# Designing a minibinder for the penicillinase repressor

Target, the penicillinase repressor from Eubacteriales: MKTRLTKSELAVMEVLWDEGEALTSAEIIQKSKEKEWKDSSVHLLINSLLKKKVVTVAGFKKTTKNYARTFVPVEGKEQFLVGQVIDNKITSDAKKRIYSYIIEKENNPEMIKYVEKLLEERKKELGVKSK

Starting minibinder: NEDEKIAKEIVKMYQLLKKLREKGKIKLGKEVLKKIDKWYLGELDGDDELDSKDIKEMYKVLKKIIKQL

Modelled complex:
């Protein structure tokens, strides 16, 4: 099942994906350029993302006197986006169309060779006969 | 420091218990789960920060549960 995020939740995820490091709530606020949320709401957004299992606690960071949780995305941005398009409800026909569109848009011959290599490796893993 | 080491262990222990519970390999009481999930979701009263006492208490709770496995 694909996970649905609100606009505000996605904005938090964009900060986390862009930084590549575990961040506290305060750091998420600090690194946001254009806030679609109030700073007081970040706690609620993070808890929602934790419940949706899109974010997890990575550790704690020392503040002045206390410790704040740090957060990381469960998946990279590209992995999350693929899961939004190819979920467990997708039909075979829809999946075929998605693969076709992806390949048709690729104009770099070196990238085509890379995809070909990925397919050959995957065929071996699945035991698909290749001639 | 010591509190940072304890905090890292808390995260590891929590994730282990969560996985074992999801696989049906252990059962935890609802009151214990509520305390652990409140910590994880940051639903403690007051600000969104834990002092050293909170971290040490959570460490003791998680360690006791794991010892009984």
């Amino acid at each position: 099942m694909k996970t649905r995020l609100t606009k505000s939740e996605l904005a938090v995820m964009e900060v986390l994906w862009d930084e590549g490091e575990a961040l506290t709530s305060a750091e998420i606020i600090q690194k946001s350029k254009e806030k679609e949320w109030k700073d007081s709401s970040v706690h609620l957004l993070i808890n929602s993302l934790l419940k949706k299992k899109v974010v997890t606690v990575a550790g704690f960071k020392k503040t002045t006197k206390n410790y704040a949780r740090t957060f990381v995305p469960v998946e990279g941005k590209e992995q999350f986006l693929v899961g939004q398009v190819i979920d467990n409800k997708i039909t075979s026909d829809a999946k075929k169309r998605i693969y076709s569109y992806i390949i048709e848009k690729e104009n770099n011959p070196e990238m085509i060779k890379y995809v070909e290599k990925l397919l050959e490796e995957r065929k071996k893993e699945l035991g698909v006969k290749s001639k | 420091n010591e509190d940072e080491k304890i905090a890292k262990e808390i995260v590891k222990m929590y994730q282990l218990l969560k996985k074992l519970r999801e696989k049906g390999k252990i059962k935890l009481g609802k009151e214990v789960l509520k305390k652990i999930d409140k910590w994880y979701l940051g639903e403690l009263d007051g600000d969104d920060e834990l002092d050293s006492k909170d971290i040490k208490e959570m460490y003791k709770v998680l360690k006791k549960i794991i010892k009984q496995l």

All structures, and all gains or losses in binding, were computed rather than measured.

## 1. Leu41Asp

Leu41, in the binder's second helix, lay against target Leu50 and Lys51 and made a backbone hydrogen bond to target Asn47. Swapping it for aspartate left predicted binding about the same, so the starting design remained the reference. Asp41 kept no lasting contact, but binder Glu43 settled against Asn47, perhaps offsetting the loss.

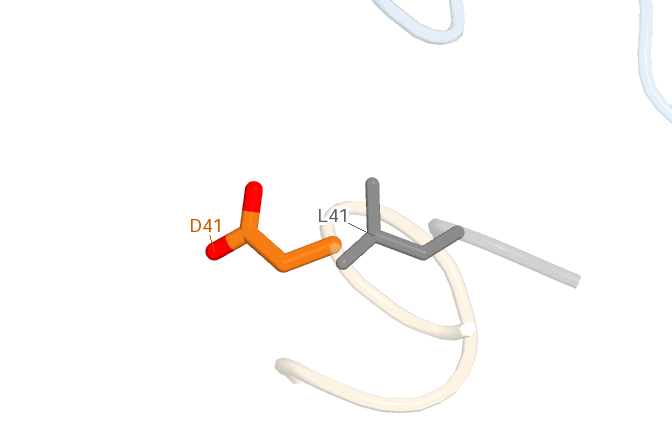
Leu41Asp, with the old binder overlaid on the new pose: old side chains are gray, new ones orange, and target residues, in close-ups that include them, blue. Each close-up shows one of several predicted models, with close polar atoms joined by dashes; some don't hold up in repeat predictions, and the text doesn't count them.

## 2. Gln15Asn, Leu41Ile and Gly42Phe

This variant changed Leu41 again, along with first-helix Gln15, which hydrogen-bonded to target Thr56, and loop residue Gly42, which grazed target Asn47 and Arg69. It was predicted to bind much like the reference and was set aside. The shorter Asn15 lost the hydrogen bond, Ile41 only brushed the leucine's former partners, and Phe42 gained no firm contact despite its bulk.

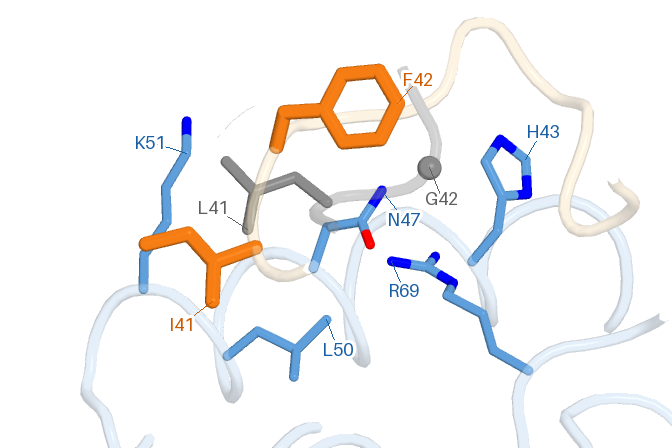
Leu41Ile and Gly42Phe, with target His43, Asn47, Leu50, Lys51 and Arg69.

## 3. Gln15Trp

Binder Gln15, the hydrogen-bond partner of target Thr56, became tryptophan. Predicted binding hardly moved, and the reference stood. The indole rested against Thr56, suggesting an even trade of a polar contact for a packing one.

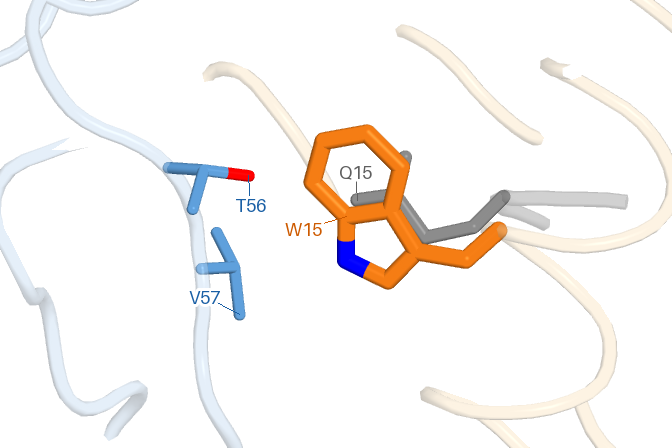
Gln15Trp beside target Thr56 and Val57.

## 4. Leu44Asp

Leu44, in the loop after the binder's second helix, had no lasting contact with the target. With aspartate there, the design was predicted to bind better and became the reference.

Asp44 formed a salt bridge with target Lys51 and a backbone hydrogen bond to target Asn47. Elsewhere, binder Tyr40 reached target Phe60, and binder Trp39 and Asp48 gained backbone hydrogen bonds to target Arg69, although Asp48 lost its salt bridge to that residue. Replacing an idle hydrophobic side chain with a charge complementary to the lysine probably helped anchor the loop.

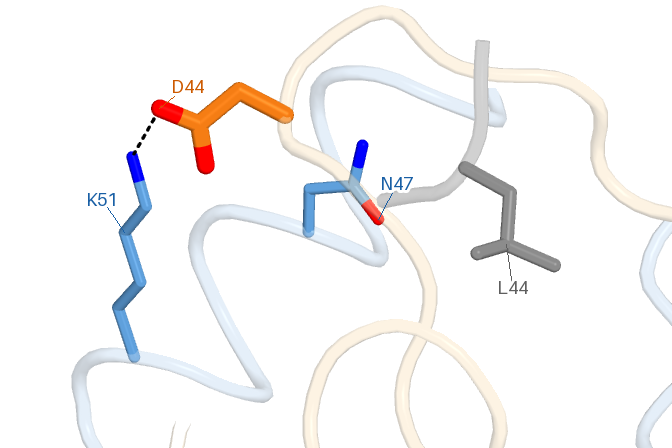
Leu44Asp with target Asn47 and Lys51, the old binder overlaid on the new pose.

## 5. Lys18Gln

Glutamine replaced Lys18, a first-helix residue that only skimmed target Thr56. The variant was predicted to bind no differently and was not kept. Gln18 made no persistent contact, as might be expected at the edge of an interface.

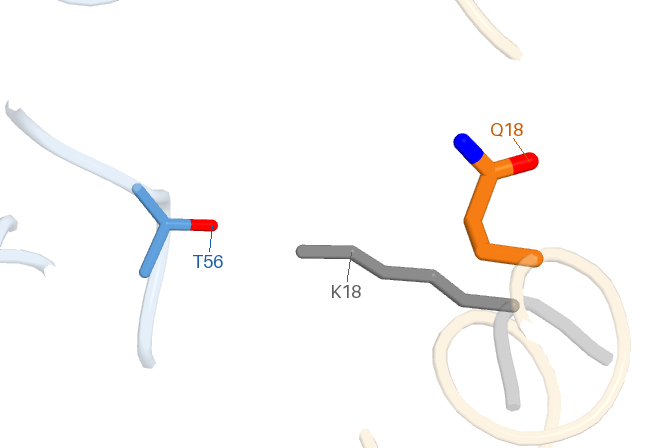
Lys18Gln near target Thr56.

## 6. Val11Ile, Tyr40Phe and Ile55Val

Each binder helix received a swap. Val11 had touched target Ala58 and Phe60, and Ile55 target Tyr67. Tyr40 had lain against target Val57 and Phe60, with a hydrogen bond to the Val57 backbone and a backbone hydrogen bond to target Arg69. The combination was predicted to bind worse and was dropped.

Ile11 added contacts with target Val57 and Gly59, and Val55 still met Tyr67. Phe40, however, lost the Val57 hydrogen bond and the Phe60 contact, while binder Trp39 and Asp48 lost their bonds to Arg69. The missing hydroxyl was a plausible cause, though it was not tested alone.

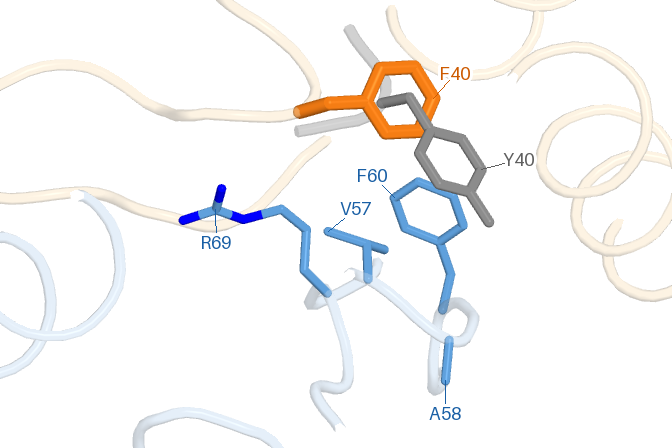
Tyr40Phe among target Val57, Ala58, Phe60 and Arg69.

## 7. Asp48Asn

In the binder's loop, Asp48 hydrogen-bonded to target Ser25, touched target His43 and made a backbone hydrogen bond to target Arg69. Its neutral counterpart, asparagine, gave a design predicted to bind better, which became the reference.

Asn48 retained only the bond to Arg69, and neighbouring binder Asp47 now formed a salt bridge with that arginine. Removing a charge from a very acidic loop may have eased repulsion within it and let it settle differently.

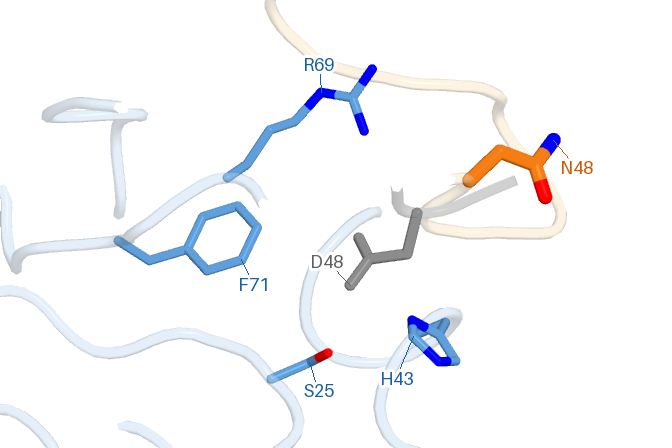
Asp48Asn with target Ser25, His43, Arg69 and Phe71.

## 8. Gln15Phe

Binder Gln15, by now only grazing target Thr56 and Val57, was swapped for phenylalanine. Predicted binding was far worse, and the reference was retained.

Phe15 grazed the same residues. Farther away, binder Asp47 lost its salt bridge to target Arg69 and binder Glu49 its contact with target Tyr67, while the loop gained hydrogen bonds to target Asn47 and Asn66. These mixed shifts did not explain so large a drop.

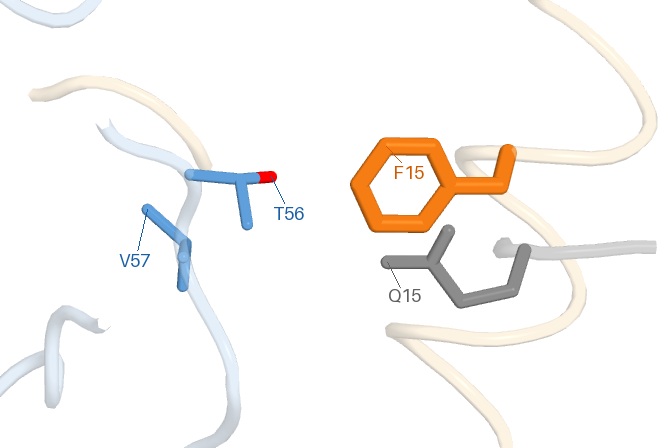
Gln15Phe beside target Thr56 and Val57.

## 9. Glu43Asn, Asp44His and Leu50Glu

Three binder loop residues changed. Glu43 and Asp44 had made backbone hydrogen bonds to target Asn47, and Asp44 had paired with target Lys51. Binder Leu50 had rested on target Phe60 and Arg69, its backbone hydrogen-bonded to that of target Tyr67. The variant was predicted to bind far worse and was discarded.

It could not be placed reliably on the target, so its contacts were unknown. Removing the acid beside Lys51 and putting a charge against Phe60 could both have contributed.

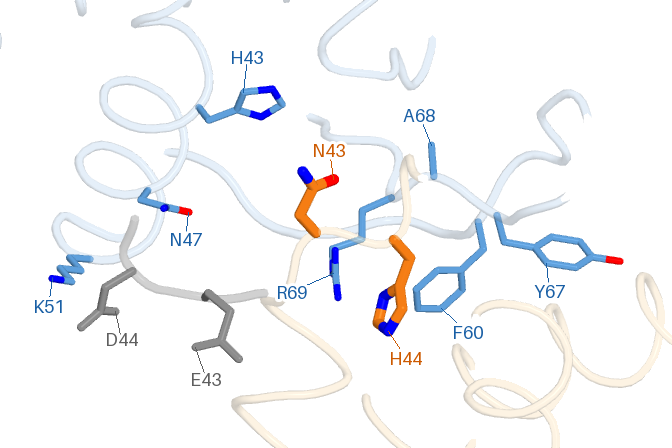
Asp44His and Glu43Asn overlaid on the reference pose, with target residues including His43, Asn47, Lys51 and Arg69.

## 10. Lys38Arg

Lys38, in the binder's second helix, made glancing contact with target Arg69 and was changed to arginine. Neither better nor worse binding was predicted, so the reference stayed. Arg38 was just as peripheral. The salt bridge from binder Asp47 to Arg69 disappeared, suggesting that this pairing was dispensable.

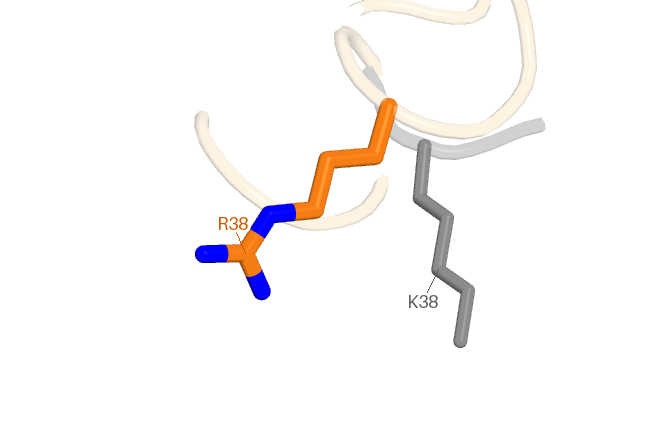
The Lys38Arg swap on the binder.

## 11. Tyr40Asn

Asparagine took the place of binder Tyr40, which engaged target Val57, Phe60 and Arg69. This single swap was predicted to make binding far worse and was rejected. No dependable bound arrangement emerged. A short amide probably could neither cover the nonpolar surface under the ring nor reach the Val57 backbone.

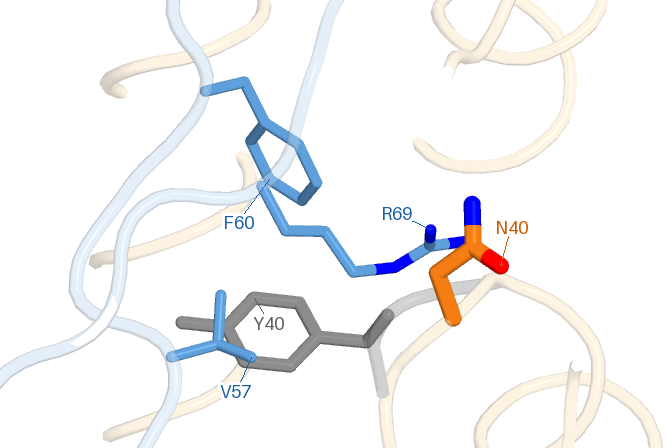
Tyr40Asn overlaid on the reference pose, with target Val57, Phe60 and Arg69.

## 12. Asp44Phe, Glu49Asp and Met58Tyr

Before these swaps, binder Asp44 paired with target Lys51, and third-helix Met58 brushed target Phe60. Loop residue Glu49 hydrogen-bonded to target Thr63 and lay along target Asn66, Tyr67 and Ala68. The prediction was for far worse binding, leaving the reference unchanged.

Neither Phe44 nor Tyr58 held a contact, and the shorter Asp49 reached only Asn66 and Ala68. Binder Tyr40 also left Phe60. New polar links to target Lys53 and Thr56 apparently could not make up for these losses, which could not be assigned to one swap.

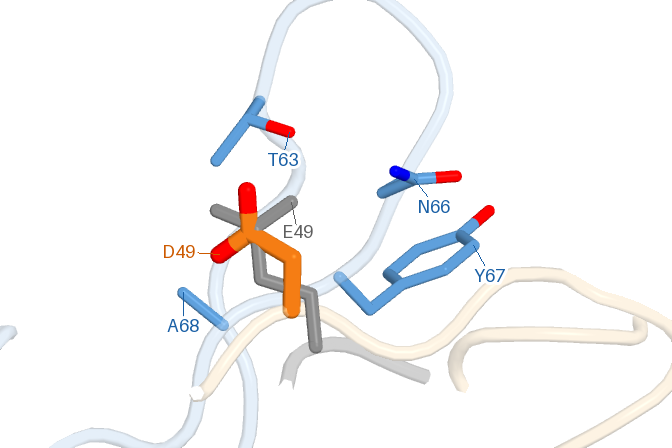
Glu49Asp with target Thr63, Asn66, Tyr67 and Ala68.

## 13. Val32Asp, Ile36Val and Met58Leu

This variant altered Val32 and Ile36, second-helix residues without lasting target contacts, and binder Met58, at the margin of target Phe60. It was predicted to bind far worse and was not carried forward.

None of the new residues engaged the target, yet binder Leu41, Asp47 and Glu49 lost contacts with target Val57, Arg69 and Tyr67, respectively. The effect may have passed through the binder's own fold, since aspartate suits helices poorly and smaller side chains can loosen a core.

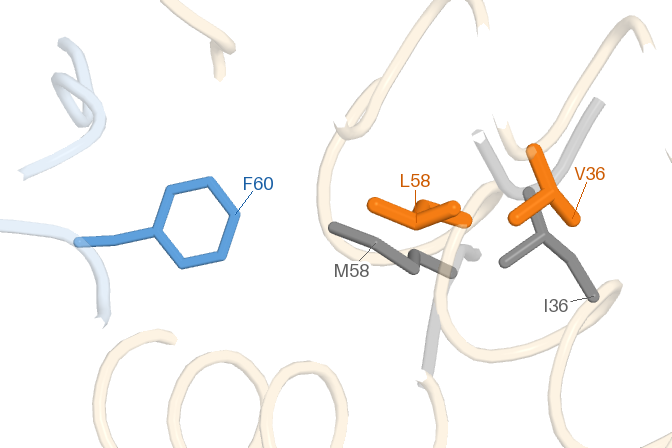
Met58Leu and Ile36Val, with target Phe60.

## 14. Gln15Glu, Asp47Tyr and Ile55Val

Binder Asp47 touched target His43 and Phe71 and paired with target Arg69. It was swapped together with Gln15, near target Thr56 and Val57, and Ile55, against target Tyr67. Worse binding was predicted, and the reference held.

Tyr47 only skimmed His43, Glu15 had no stable partner, and Val55 kept Tyr67. Binder Asp45 took over the Arg69 salt bridge, while binder Glu49 let go of target Thr63. The rearranged loop may have been responsible, although Ile55Val, shared with variant 6, could also have mattered.

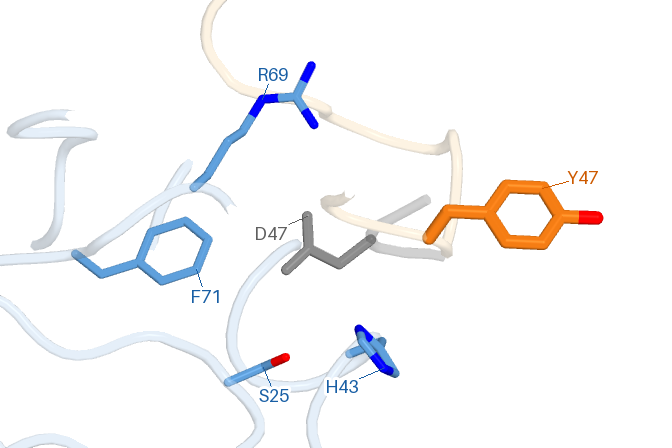
Asp47Tyr with target Ser25, His43, Arg69 and Phe71.

## 15. Gln15Phe, Trp39Met and Asp51Asn

Of the binder residues changed here, Gln15 grazed target Thr56 and Val57, second-helix Trp39 made a backbone hydrogen bond to target Arg69, and loop residue Asp51 brushed target Asn66. The variant was predicted to bind better, and all three swaps entered the reference.

Each new residue kept its predecessor's contacts. Binder Glu49 gained a hydrogen bond to Asn66 but left target Ala68, and binder Asp47 lost its salt bridge. The contacts offered no clear account of the gain. Because Gln15Phe alone had fared far worse, one or both companion swaps presumably offset or altered its effect.

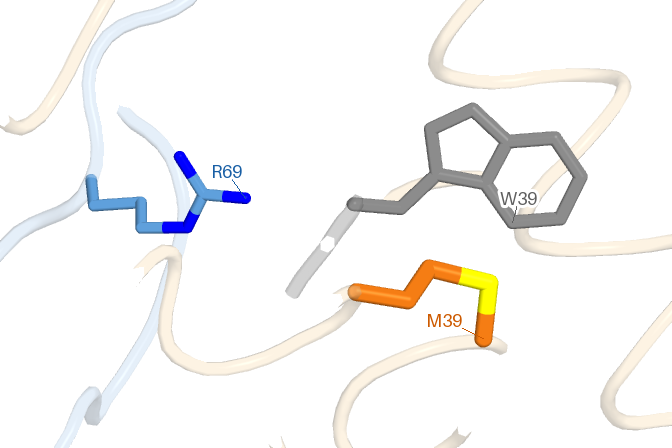
Trp39Met beside target Arg69.

## 16. Ala7Gly, Asp44Tyr and Leu50Arg

First-helix Ala7 and loop residue Leu50 both rested on target Phe60, with Leu50 also meeting target Tyr67 and Arg69, while binder Asp44 paired with target Lys51. With all three replaced, the design was predicted to bind far worse and was dropped.

Gly7 scarcely reached Phe60, and binder Ile10 and Val11 lost it altogether. Tyr44 found no partner. Arg50 preserved the Phe60 contact and the backbone bond to Tyr67 but brought a positive charge close to Arg69. Repulsion, thinner packing and the lost salt bridge probably outweighed new contacts made by binder Asp3 and Glu4.

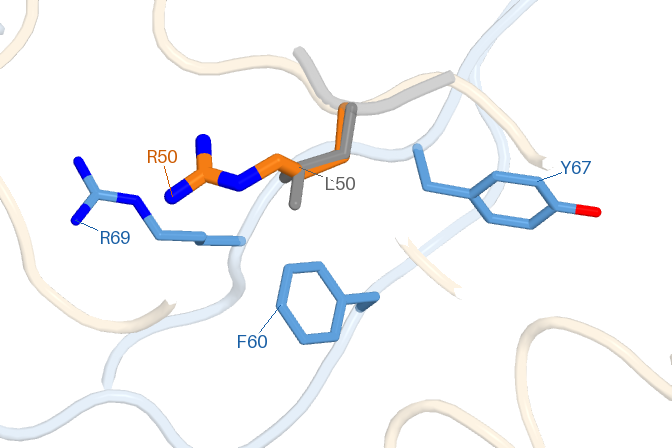
Leu50Arg with target Phe60, Tyr67 and Arg69.

## 17. Gly46Asp

Gly46, in the binder's loop, made a backbone hydrogen bond to target His43. Aspartate there left predicted binding essentially level and was not adopted.

Asp46 only brushed His43, and the loop lost hydrogen bonds to target Ser25 and Thr63. In return, binder Asp45 engaged target Asn47 and Arg69, and the backbone of binder Asn48 paired with that of Arg69. The loop seemed able to exchange one polar network for another.

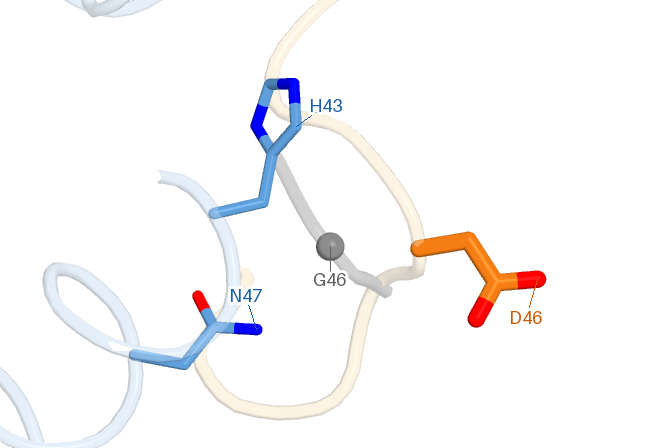
Gly46Asp near target His43 and Asn47.

## 18. Met39Arg, Asp44Leu and Asn51Asp

These swaps replaced binder Met39, with its backbone hydrogen bond to target Arg69, Asp44, the partner of target Lys51, and Asn51, at the fringe of target Asn66. Far worse binding was predicted, so the reference was kept.

The modelled complex was too uncertain to show contacts. Loss of the Asp44 charge was again a suspect, as was a new positive charge near Arg69.

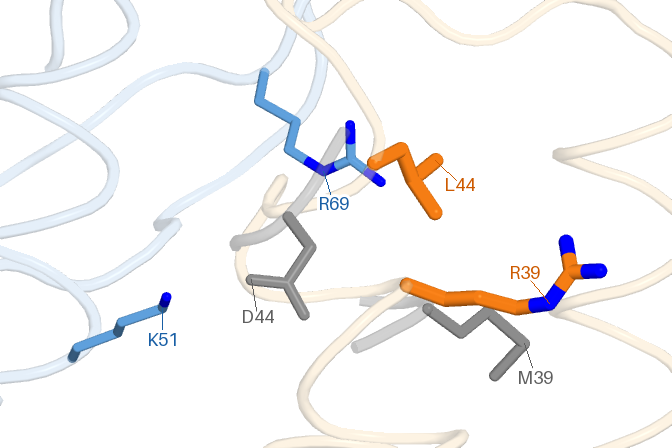
Asp44Leu and Met39Arg overlaid on the reference pose, with target Lys51 and Arg69.

## 19. Tyr40Lys

Binder Tyr40, still engaging target Val57, Phe60 and Arg69, became lysine. The variant was predicted to bind far worse and was rejected. As with asparagine, no trustworthy placement was found. Lysine has length but no flat ring, which suggested that this site favored aromatic packing, and its charge may also have been unwelcome near Arg69.

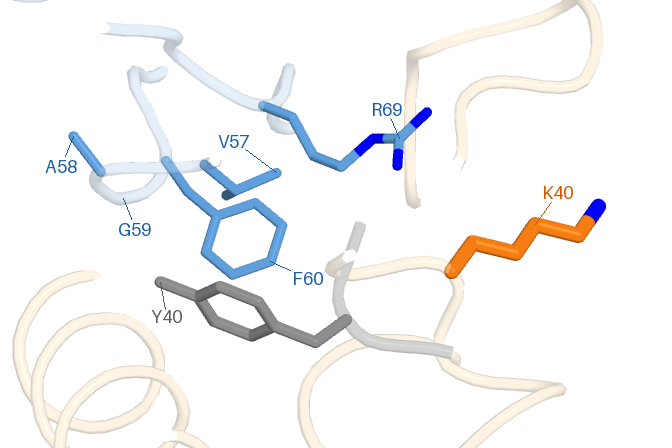
Tyr40Lys overlaid on the reference pose, with target Val57, Ala58, Gly59, Phe60 and Arg69.

## The resulting design and the target's preferences

The best design was variant 15, which carried Gln15Phe, Trp39Met, Leu44Asp, Asp48Asn and Asp51Asn. It was predicted to bind far better than the starting minibinder, and its interface was modelled with confidence.

Final sequence: NEDEKIAKEIVKMYFLLKKLREKGKIKLGKEVLKKIDKMYLGEDDGDNELNSKDIKEMYKVLKKIIKQL

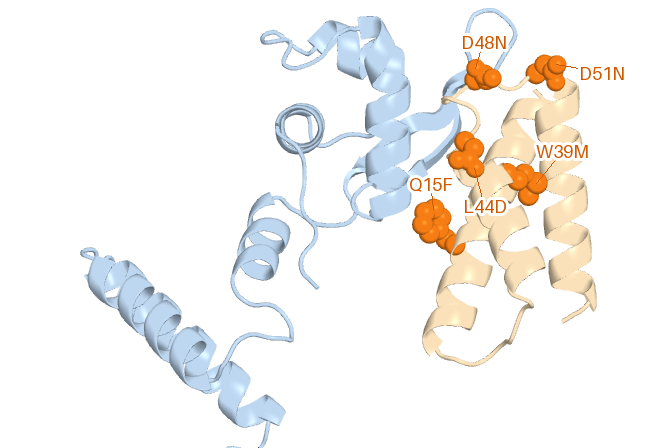
The final complex, with the target pale blue, the binder pale orange and side chains that differ from the start as orange spheres.

The predictions favored a nonpolar cover for target Phe60, supplied by binder Ala7, Ile10, Val11, Tyr40, Leu50 and Met58. Beside it, binder Leu41 met target Leu50 and Val57, and binder Ile55 met target Tyr67. The clearest preference was for tyrosine at position 40, which combined ring packing with a hydrogen bond to the Val57 backbone.

In the binder's loop, they favored aspartate at 44, facing target Lys51, and neutral asparagine over aspartate at 48. Glu49 reached target Thr63 and Asn66, and binder Leu50 joined hydrophobic packing to a backbone bond with Tyr67. Every variant that replaced Asp44 or put a charge at 50 was predicted to bind far worse, although each carried other swaps too. Binder positions 18, 38, 41 and 46 tolerated the swaps tried, while the response at 15 depended on the side chain and its companions.

The changes to avoid, by these predictions, were a small polar or positively charged residue at 40 and, less certainly, loss of the acid at 44, charge against target Phe60, positive charge beside target Arg69, and swaps likely to unsettle the binder's own helices.